# Fitting a minibinder to a Pseudomonas DUF3592 protein

The surface that the binder covers on its target, a DUF3592 domain-containing protein from Pseudomonas, has three parts: strands bearing tyrosines and an arginine, a glycine-rich loop, and a helix that mixes leucines with polar side chains.

The target sequence is: MKIGTFIKVGAWTAALFFGVKEILTLQSWTETSATVTTISYSRHSDSKRLGGGYYTVFIDVAYEVNGTRYTDRSSTDISLASLQTYLKLYKPGTRMKLKYDPKEPWESEVITPGWRG

The starting design, a 92-residue minibinder, is: MTPEEMLALVQEKLSPEELREFMREATEVIREEFGEDVELSVEEMAHEIAGFFMEEYVMPEEGEEELSPEELLERFDAAYEVFKPYVREARQ

A model of the two together, with the target as the first chain:
Amino acid sequence: MKIGTFIKVGAWTAALFFGVKEILTLQSWTETSATVTTISYSRHSDSKRLGGGYYTVFIDVAYEVNGTRYTDRSSTDISLASLQTYLKLYKPGTRMKLKYDPKEPWESEVITPGWRG
Amino acid sequence: MTPEEMLALVQEKLSPEELREFMREATEVIREEFGEDVELSVEEMAHEIAGFFMEEYVMPEEGEEELSPEELLERFDAAYEVFKPYVREARQ
Repeated sequence: MKIGTFIKVGAWTAALFFGVKEILTLQSWTETSATVTTISYSRHSDSKRLGGGYYTVFIDVAYEVNGTRYTDRSSTDISLASLQTYLKLYKPGTRMKLKYDPKEPWESEVITPGWRG
Repeated sequence: MTPEEMLALVQEKLSPEELREFMREATEVIREEFGEDVELSVEEMAHEIAGFFMEEYVMPEEGEEELSPEELLERFDAAYEVFKPYVREARQ
């Protein structure tokens, strides 16, 4: 077996393993409801053509675990037309689905369907 | 901004000839992005065209203060209402 083949197989196996570990980690997290506290955006211009720019939309969310309040900031990249839809859908007060690590509740991820596309 | 104020802005920024060209160019880009086999409704097309007009003529230039989400929504909704009839006319 050539050394180069060994390296390639090891790298591919490691990438697959880390992907599976990430999926299993999220499966172990606890789902809860979070509330959007703020929404904002940043514009990223691309002047090469009509409609070439994009926007990053940000939400801050708050959730509670065993009486303690936690926050998270989540973002995604979208078009201006989609930004208008997002500003309506994810306005402050909107309830989101979120998973947090029960051992480290400050670690979390927004999992609302449609939020990331 | 009201739809009436946005209509005035559209007419200030684009002559009748420029508006026809804007509509043609924007429609072409939108159809390329969605694919020629996807048929957008009047509402869907007007929503996309409003986005193009907003980006080109309404959104602040780089270095200027950004619109708040509320301001963006208000202006976008007005642009959407203005462009709906233009999309209907283009399809007749």

Every structure and binding outcome here is computed rather than measured. Each candidate adds one or two mutations to the running best, initially the starting design, and is ranked against it. Mutations always refer to the binder.

## Around the target's glycine-rich loop, strands and helix

Glu55, in binder helix 3, has a backbone hydrogen bond with target Arg43 and also bonds to the backbone of target Gly53. Should you prioritize Glu55Arg when choosing which binders to make? No, deprioritize it; predicted binding falls sharply. The candidate cannot be placed reliably on the target. A likely reason is that a long, positive side chain is unwelcome beside the equally positive Arg43.

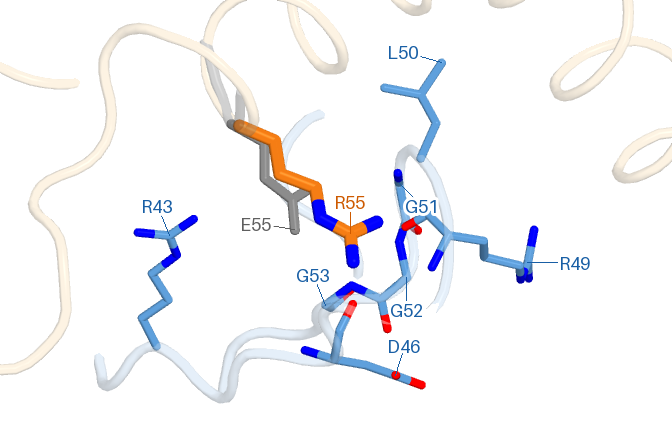
Glu55Arg is laid onto the earlier design's pose near target Arg43 and Leu50 to Gly53, with the old side chain gray, the new one orange and target residues blue. These views use one predicted model apiece and draw its polar contacts as dashes; only those that persist from model to model count as bonds in the text.

Leu67, in the binder loop before helix 4, hydrogen-bonds through its backbone to target Tyr41. Is binding diminished in the Leu67Phe candidate? No, it is predicted to be about the same, and the running best stays as it is. Phenylalanine keeps the backbone bond, which suggests that either bulky hydrophobic side chain can support it.

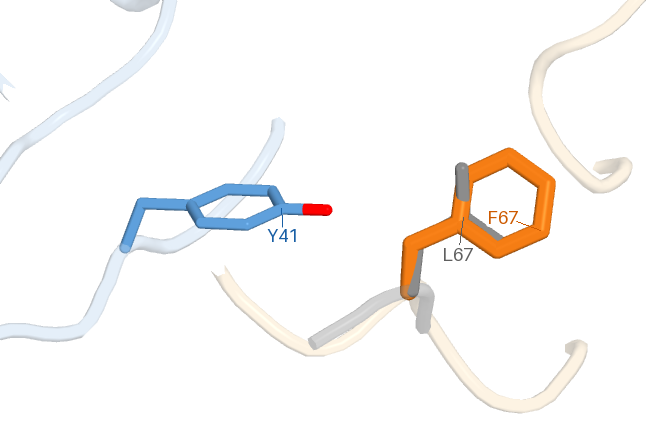
Leu67Phe is shown beside target Tyr41.

The binder's Gly51, in helix 3, grazes target Leu80, while its Leu73, in helix 4, rests against target Gln84, Leu87 and Lys88. Should you expect Gly51Ile with Leu73Met to leave binding intact, or change it? Expect a large change for the worse. No dependable bound arrangement emerges. Isoleucine may crowd a spot that glycine leaves open, or methionine may fit the target helix poorly, but the effects cannot be separated.

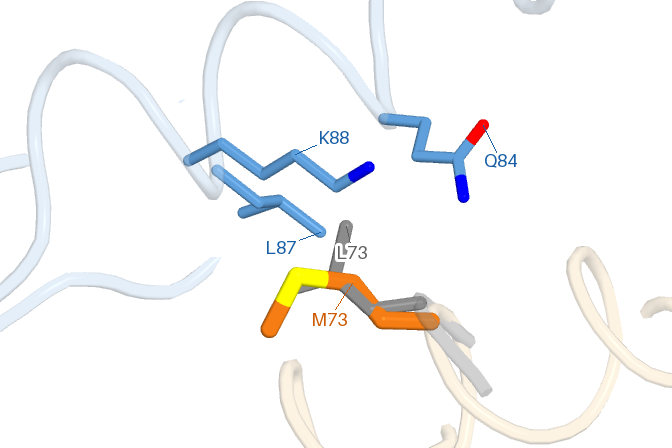
Leu73Met is shown with target Gln84, Leu87 and Lys88.

Ala26, in binder helix 2, makes only glancing contact with target Leu50. Does Ala26Met deserve priority? No; predicted binding falls. The binder's placement becomes uncertain, perhaps because there is too little room for a longer side chain beside the target loop.

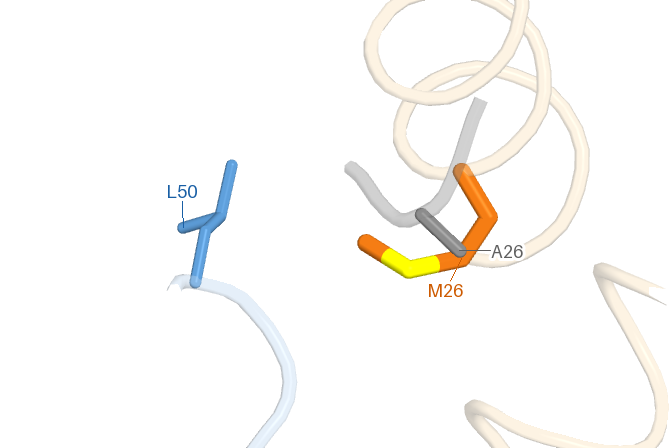
Ala26Met is shown beside target Leu50.

His47, in binder helix 3, lies against target Ala81 and hydrogen-bonds to target Gln84. Does His47Leu diminish binding? Yes, modelled binding is diminished, and the complex is no longer clearly defined. A leucine side chain cannot form hydrogen bonds, so losing the polar link to Gln84 is a plausible cause.

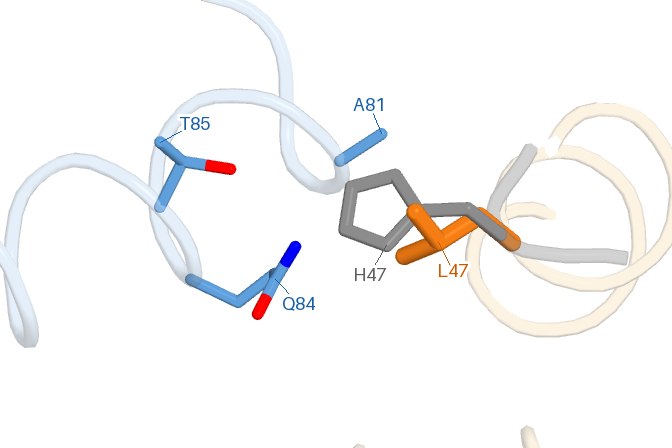
His47Leu is shown with target Ala81, Gln84 and Thr85.

Glu33, in binder helix 2, has no consistent target contact, whereas loop residue Leu67 has its backbone bond to target Tyr41. Would Glu33Leu with Leu67Val preserve binding or alter it? The pair alters predicted binding, much for the worse, leaving no trustworthy view of the contacts. Valine branches close to the backbone and might reshape the loop, while removing a charge might disturb helix 2. Neither mutation can be blamed alone.

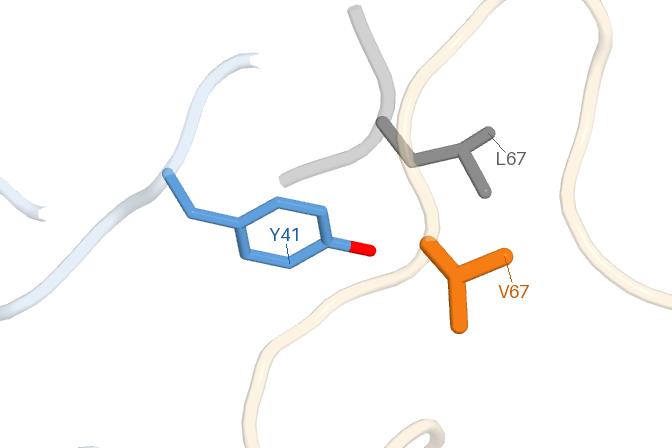
Leu67Val is shown beside target Tyr41.

## The strand surface at target Tyr41 and Arg43

Glu66, in the binder loop, only brushes target Tyr41 and Arg43. Should Glu66Gln move up your list of binders to make? Yes; predicted binding rises, and this candidate becomes the running best. Gln66 now settles against Tyr41. Glutamine is similar in size to glutamate but uncharged, so it probably sheds water more easily to lie on an aromatic ring.

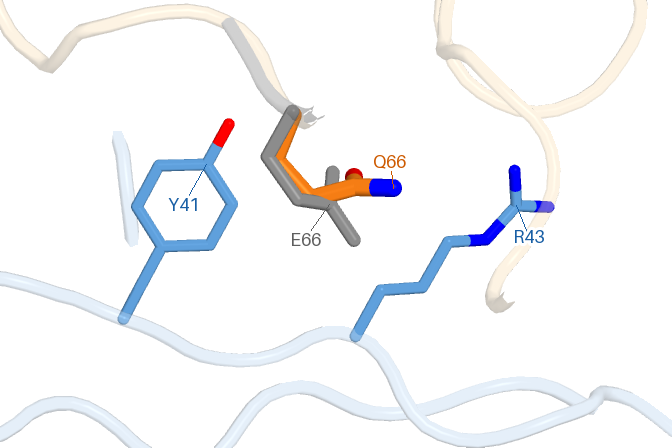
Glu66Gln is shown with target Tyr41 and Arg43.

Back in binder helix 3, Glu55 has its hydrogen bonds with target Arg43 and Gly53. Is binding diminished by Glu55Asp? No; it is predicted to be greatly enhanced, and Asp55 joins Gln66 in the running best.

Aspartate keeps the backbone bond with Arg43 and gives up the one to Gly53. In exchange, it forms a salt bridge with Arg43 and both touches and hydrogen-bonds to target Tyr55. Binder Met59 also gains contact with Arg43. Shortening the side chain by one carbon apparently puts the same negative charge in a more useful place.

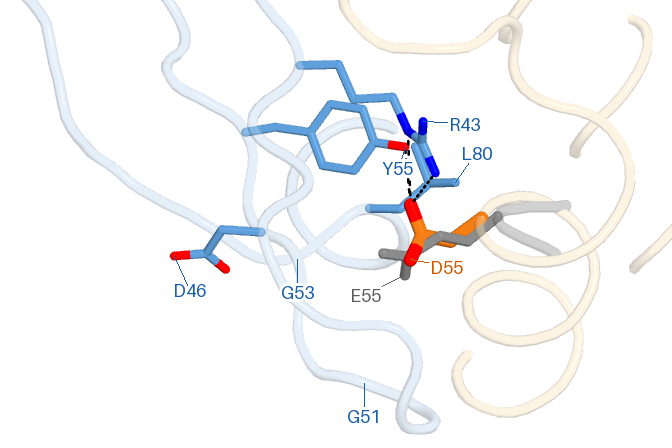
Glu55Asp is shown with target Arg43, Gly53, Tyr55 and their neighbors.

## The helix face at target Leu80 and Gln84

Phe76, in binder helix 4, covers target Leu80, Ala81 and Gln84. Should you expect Phe76Ser to leave binding intact, or change it? Expect a change for the worse. Serine reaches only Gln84, and binder Leu72 also loses Leu80. Binder His47 gains contacts with Gln84 and the backbone of Ala81, but these seem not to replace the lost hydrophobic cover.

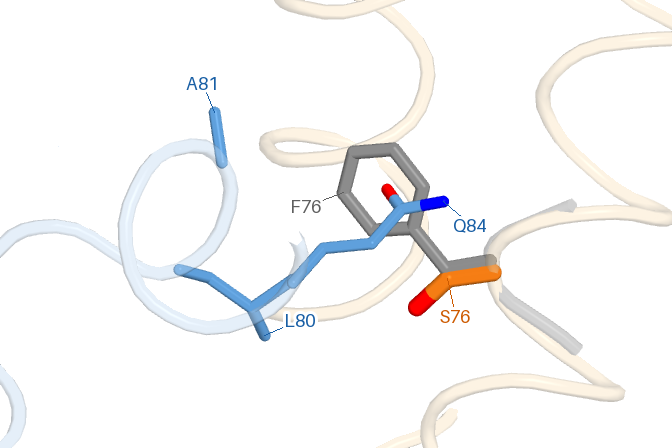
Phe76Ser is shown with target Leu80, Ala81 and Gln84.

Phe76Leu replaces the same ring, over the same three target residues, with a smaller hydrophobic group. Is it one to prioritize? No; predicted binding drops steeply. Leucine keeps Leu80 and Gln84 but loses Ala81, while binder His47 bonds to the Ala81 backbone and binder Glu25 meets target Leu50. The ring's shape may matter, though the contacts do not explain why leucine fares worse than serine.

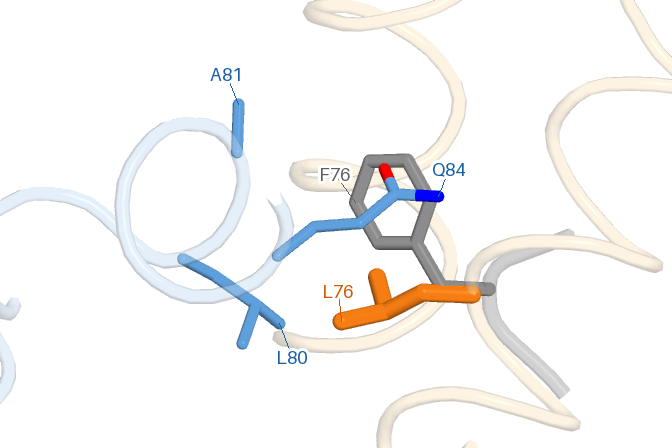
Phe76Leu is shown with target Leu80, Ala81 and Gln84.

Phe76His puts a polar ring on that patch, and it comes with Ala26Phe, where binder helix 2 skims target Leu50. Is binding diminished in this candidate? Yes, severely, according to the prediction, which finds no reliable placement. Other replacements at both positions also rank lower, so either mutation could be responsible.

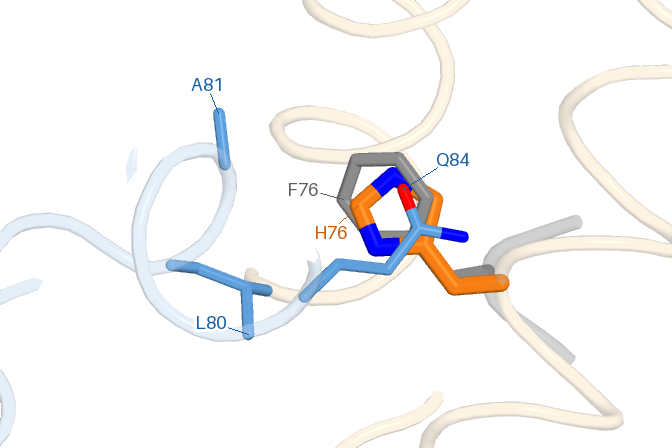
Phe76His is shown with target Leu80, Ala81 and Gln84.

## Along the binder's loop and helix 4

Pro69, at the start of binder helix 4, touches target Leu87, and nearby Leu67 holds its backbone bond to target Tyr41. Would Leu67Phe with Pro69Ile leave binding as it is, or change it? Predicted binding changes for the better, and both mutations enter the running best.

Phe67 keeps the backbone bond, while Ile69 reaches target Ile39 and Tyr41 as well as Leu87, bridging strand and helix. Since Leu67Phe alone is neutral in the starting design, the added hydrophobic contact of isoleucine is the likelier cause, though the two may cooperate.

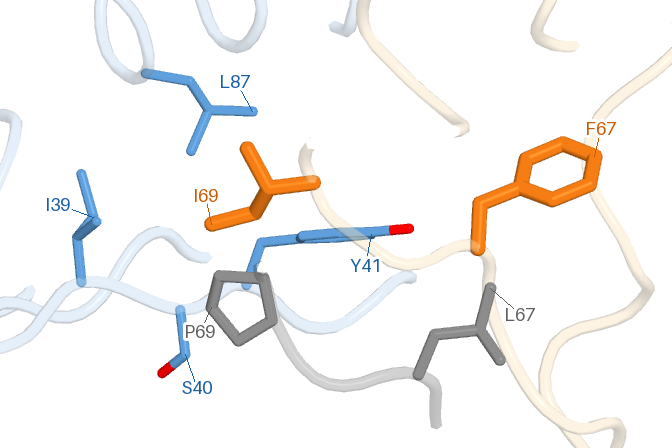
Pro69Ile and Leu67Phe are shown with target Ile39, Ser40, Tyr41 and Leu87.

Glu61, in the binder loop, is just within reach of target Arg43 and Ser45. Should you give Glu61Val priority? No; modelled binding falls a long way. Valine retains only a faint contact with Arg43. So small a change in contacts does not explain the loss, although weaker charge attraction or an altered loop shape might.

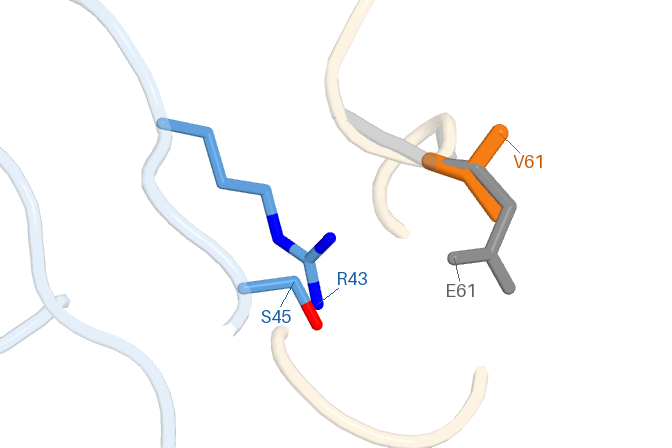
Glu61Val is shown with target Arg43 and Ser45.

Asp77, in binder helix 4, hydrogen-bonds to target Gln84 and forms a salt bridge with target Lys88. Val29, in helix 2, has no regular partner on the target. Does Val29Tyr with Asp77Gln diminish binding? Yes, predicted binding is much diminished. Tyr29 finds no partner either, Gln77 merely grazes Lys88, and binder Leu72 loses target Leu87. The missing polar links are a plausible cause, but an indirect effect of the tyrosine cannot be excluded.

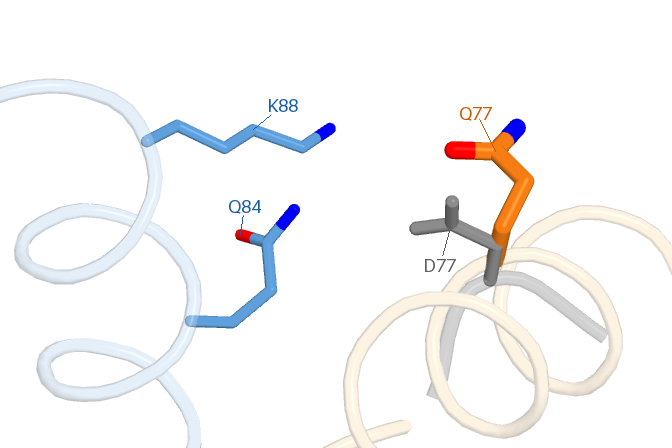
Asp77Gln is shown with target Gln84 and Lys88.

Phe67 now supplies the binder loop's backbone bond to target Tyr41. Should you expect Phe67Gln to preserve binding or shift it? Expect a shift for the worse. The backbone bond disappears, as do the His47 bond to target Gln84, the Met59 contact with target Leu80 and the Glu62 contact with target His44. New contacts with target Leu80, Ala81 and Leu83 do not appear to compensate. A large hydrophobic residue here may hold the loop in position.

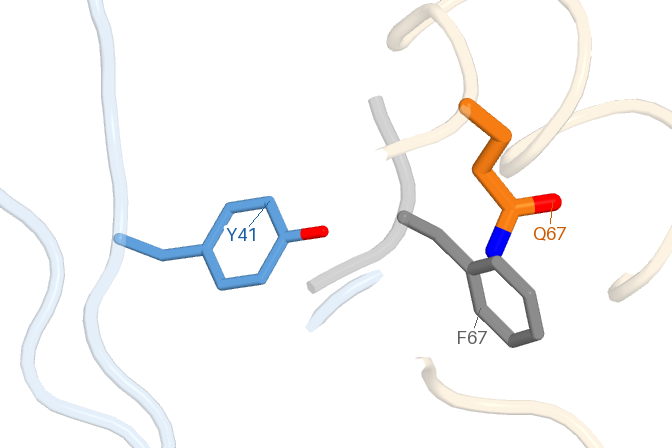
Phe67Gln is shown beside target Tyr41.

Glu62, also in the binder loop, lies against target Arg43 and His44 and hydrogen-bonds to the backbone of target Ser45. Is Glu62Arg worth prioritizing? No; predicted binding falls sharply. Arg62 makes no lasting target contact, and binder Gln66 loses target Tyr41. Repulsion from Arg43 probably pushes this stretch of loop away.

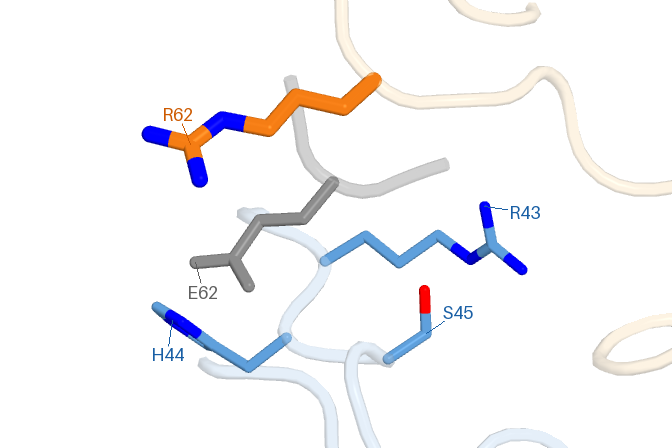
Glu62Arg is shown with target Arg43, His44 and Ser45.

## The interface as a whole

The best design overall carries Glu55Asp, Glu66Gln, Leu67Phe and Pro69Ile. It ranks far above the start in predicted binding, and its interface is modelled with confidence.

Its sequence is: MTPEEMLALVQEKLSPEELREFMREATEVIREEFGEDVELSVEEMAHEIAGFFMDEYVMPEEGEEQFSIEELLERFDAAYEVFKPYVREARQ

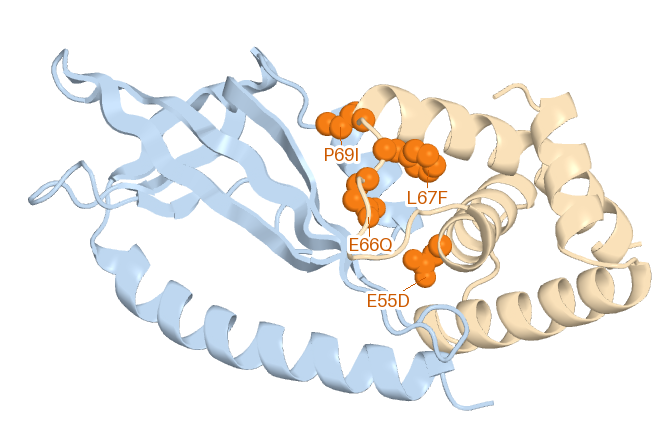
The whole final complex is shown with the target pale blue, the binder pale orange and the side chains that differ from the start as orange spheres.

Around target Arg43, the predictions favor acidic binder residues: a short aspartate at 55, which also reaches target Tyr55, and glutamates at 61 and 62. Around target Tyr41, they favor neutral glutamine at 66, leucine or phenylalanine at 67, and isoleucine at 69, tested only alongside Phe67. Binder Met59 spans both patches.

On the target helix, the favored arrangement keeps binder Phe76 beside the hydrophobic Leu72 and Leu73, with His47 and Asp77 bonding to target Gln84 and Asp77 pairing with target Lys88. At the glycine-rich loop, binder Phe22, Glu25, Phe52 and Glu56 surround target Leu50, and a small alanine is preferred at binder position 26.

The predictions argue against arginine at binder positions 55 and 62, valine at 61, glutamine at 67, leucine at 47, added bulk at 26 and smaller substitutes for Phe76. Overall, they favor a binder that covers the target's hydrophobic patches from strand to helix and places negative charge within reach of its arginine and lysine.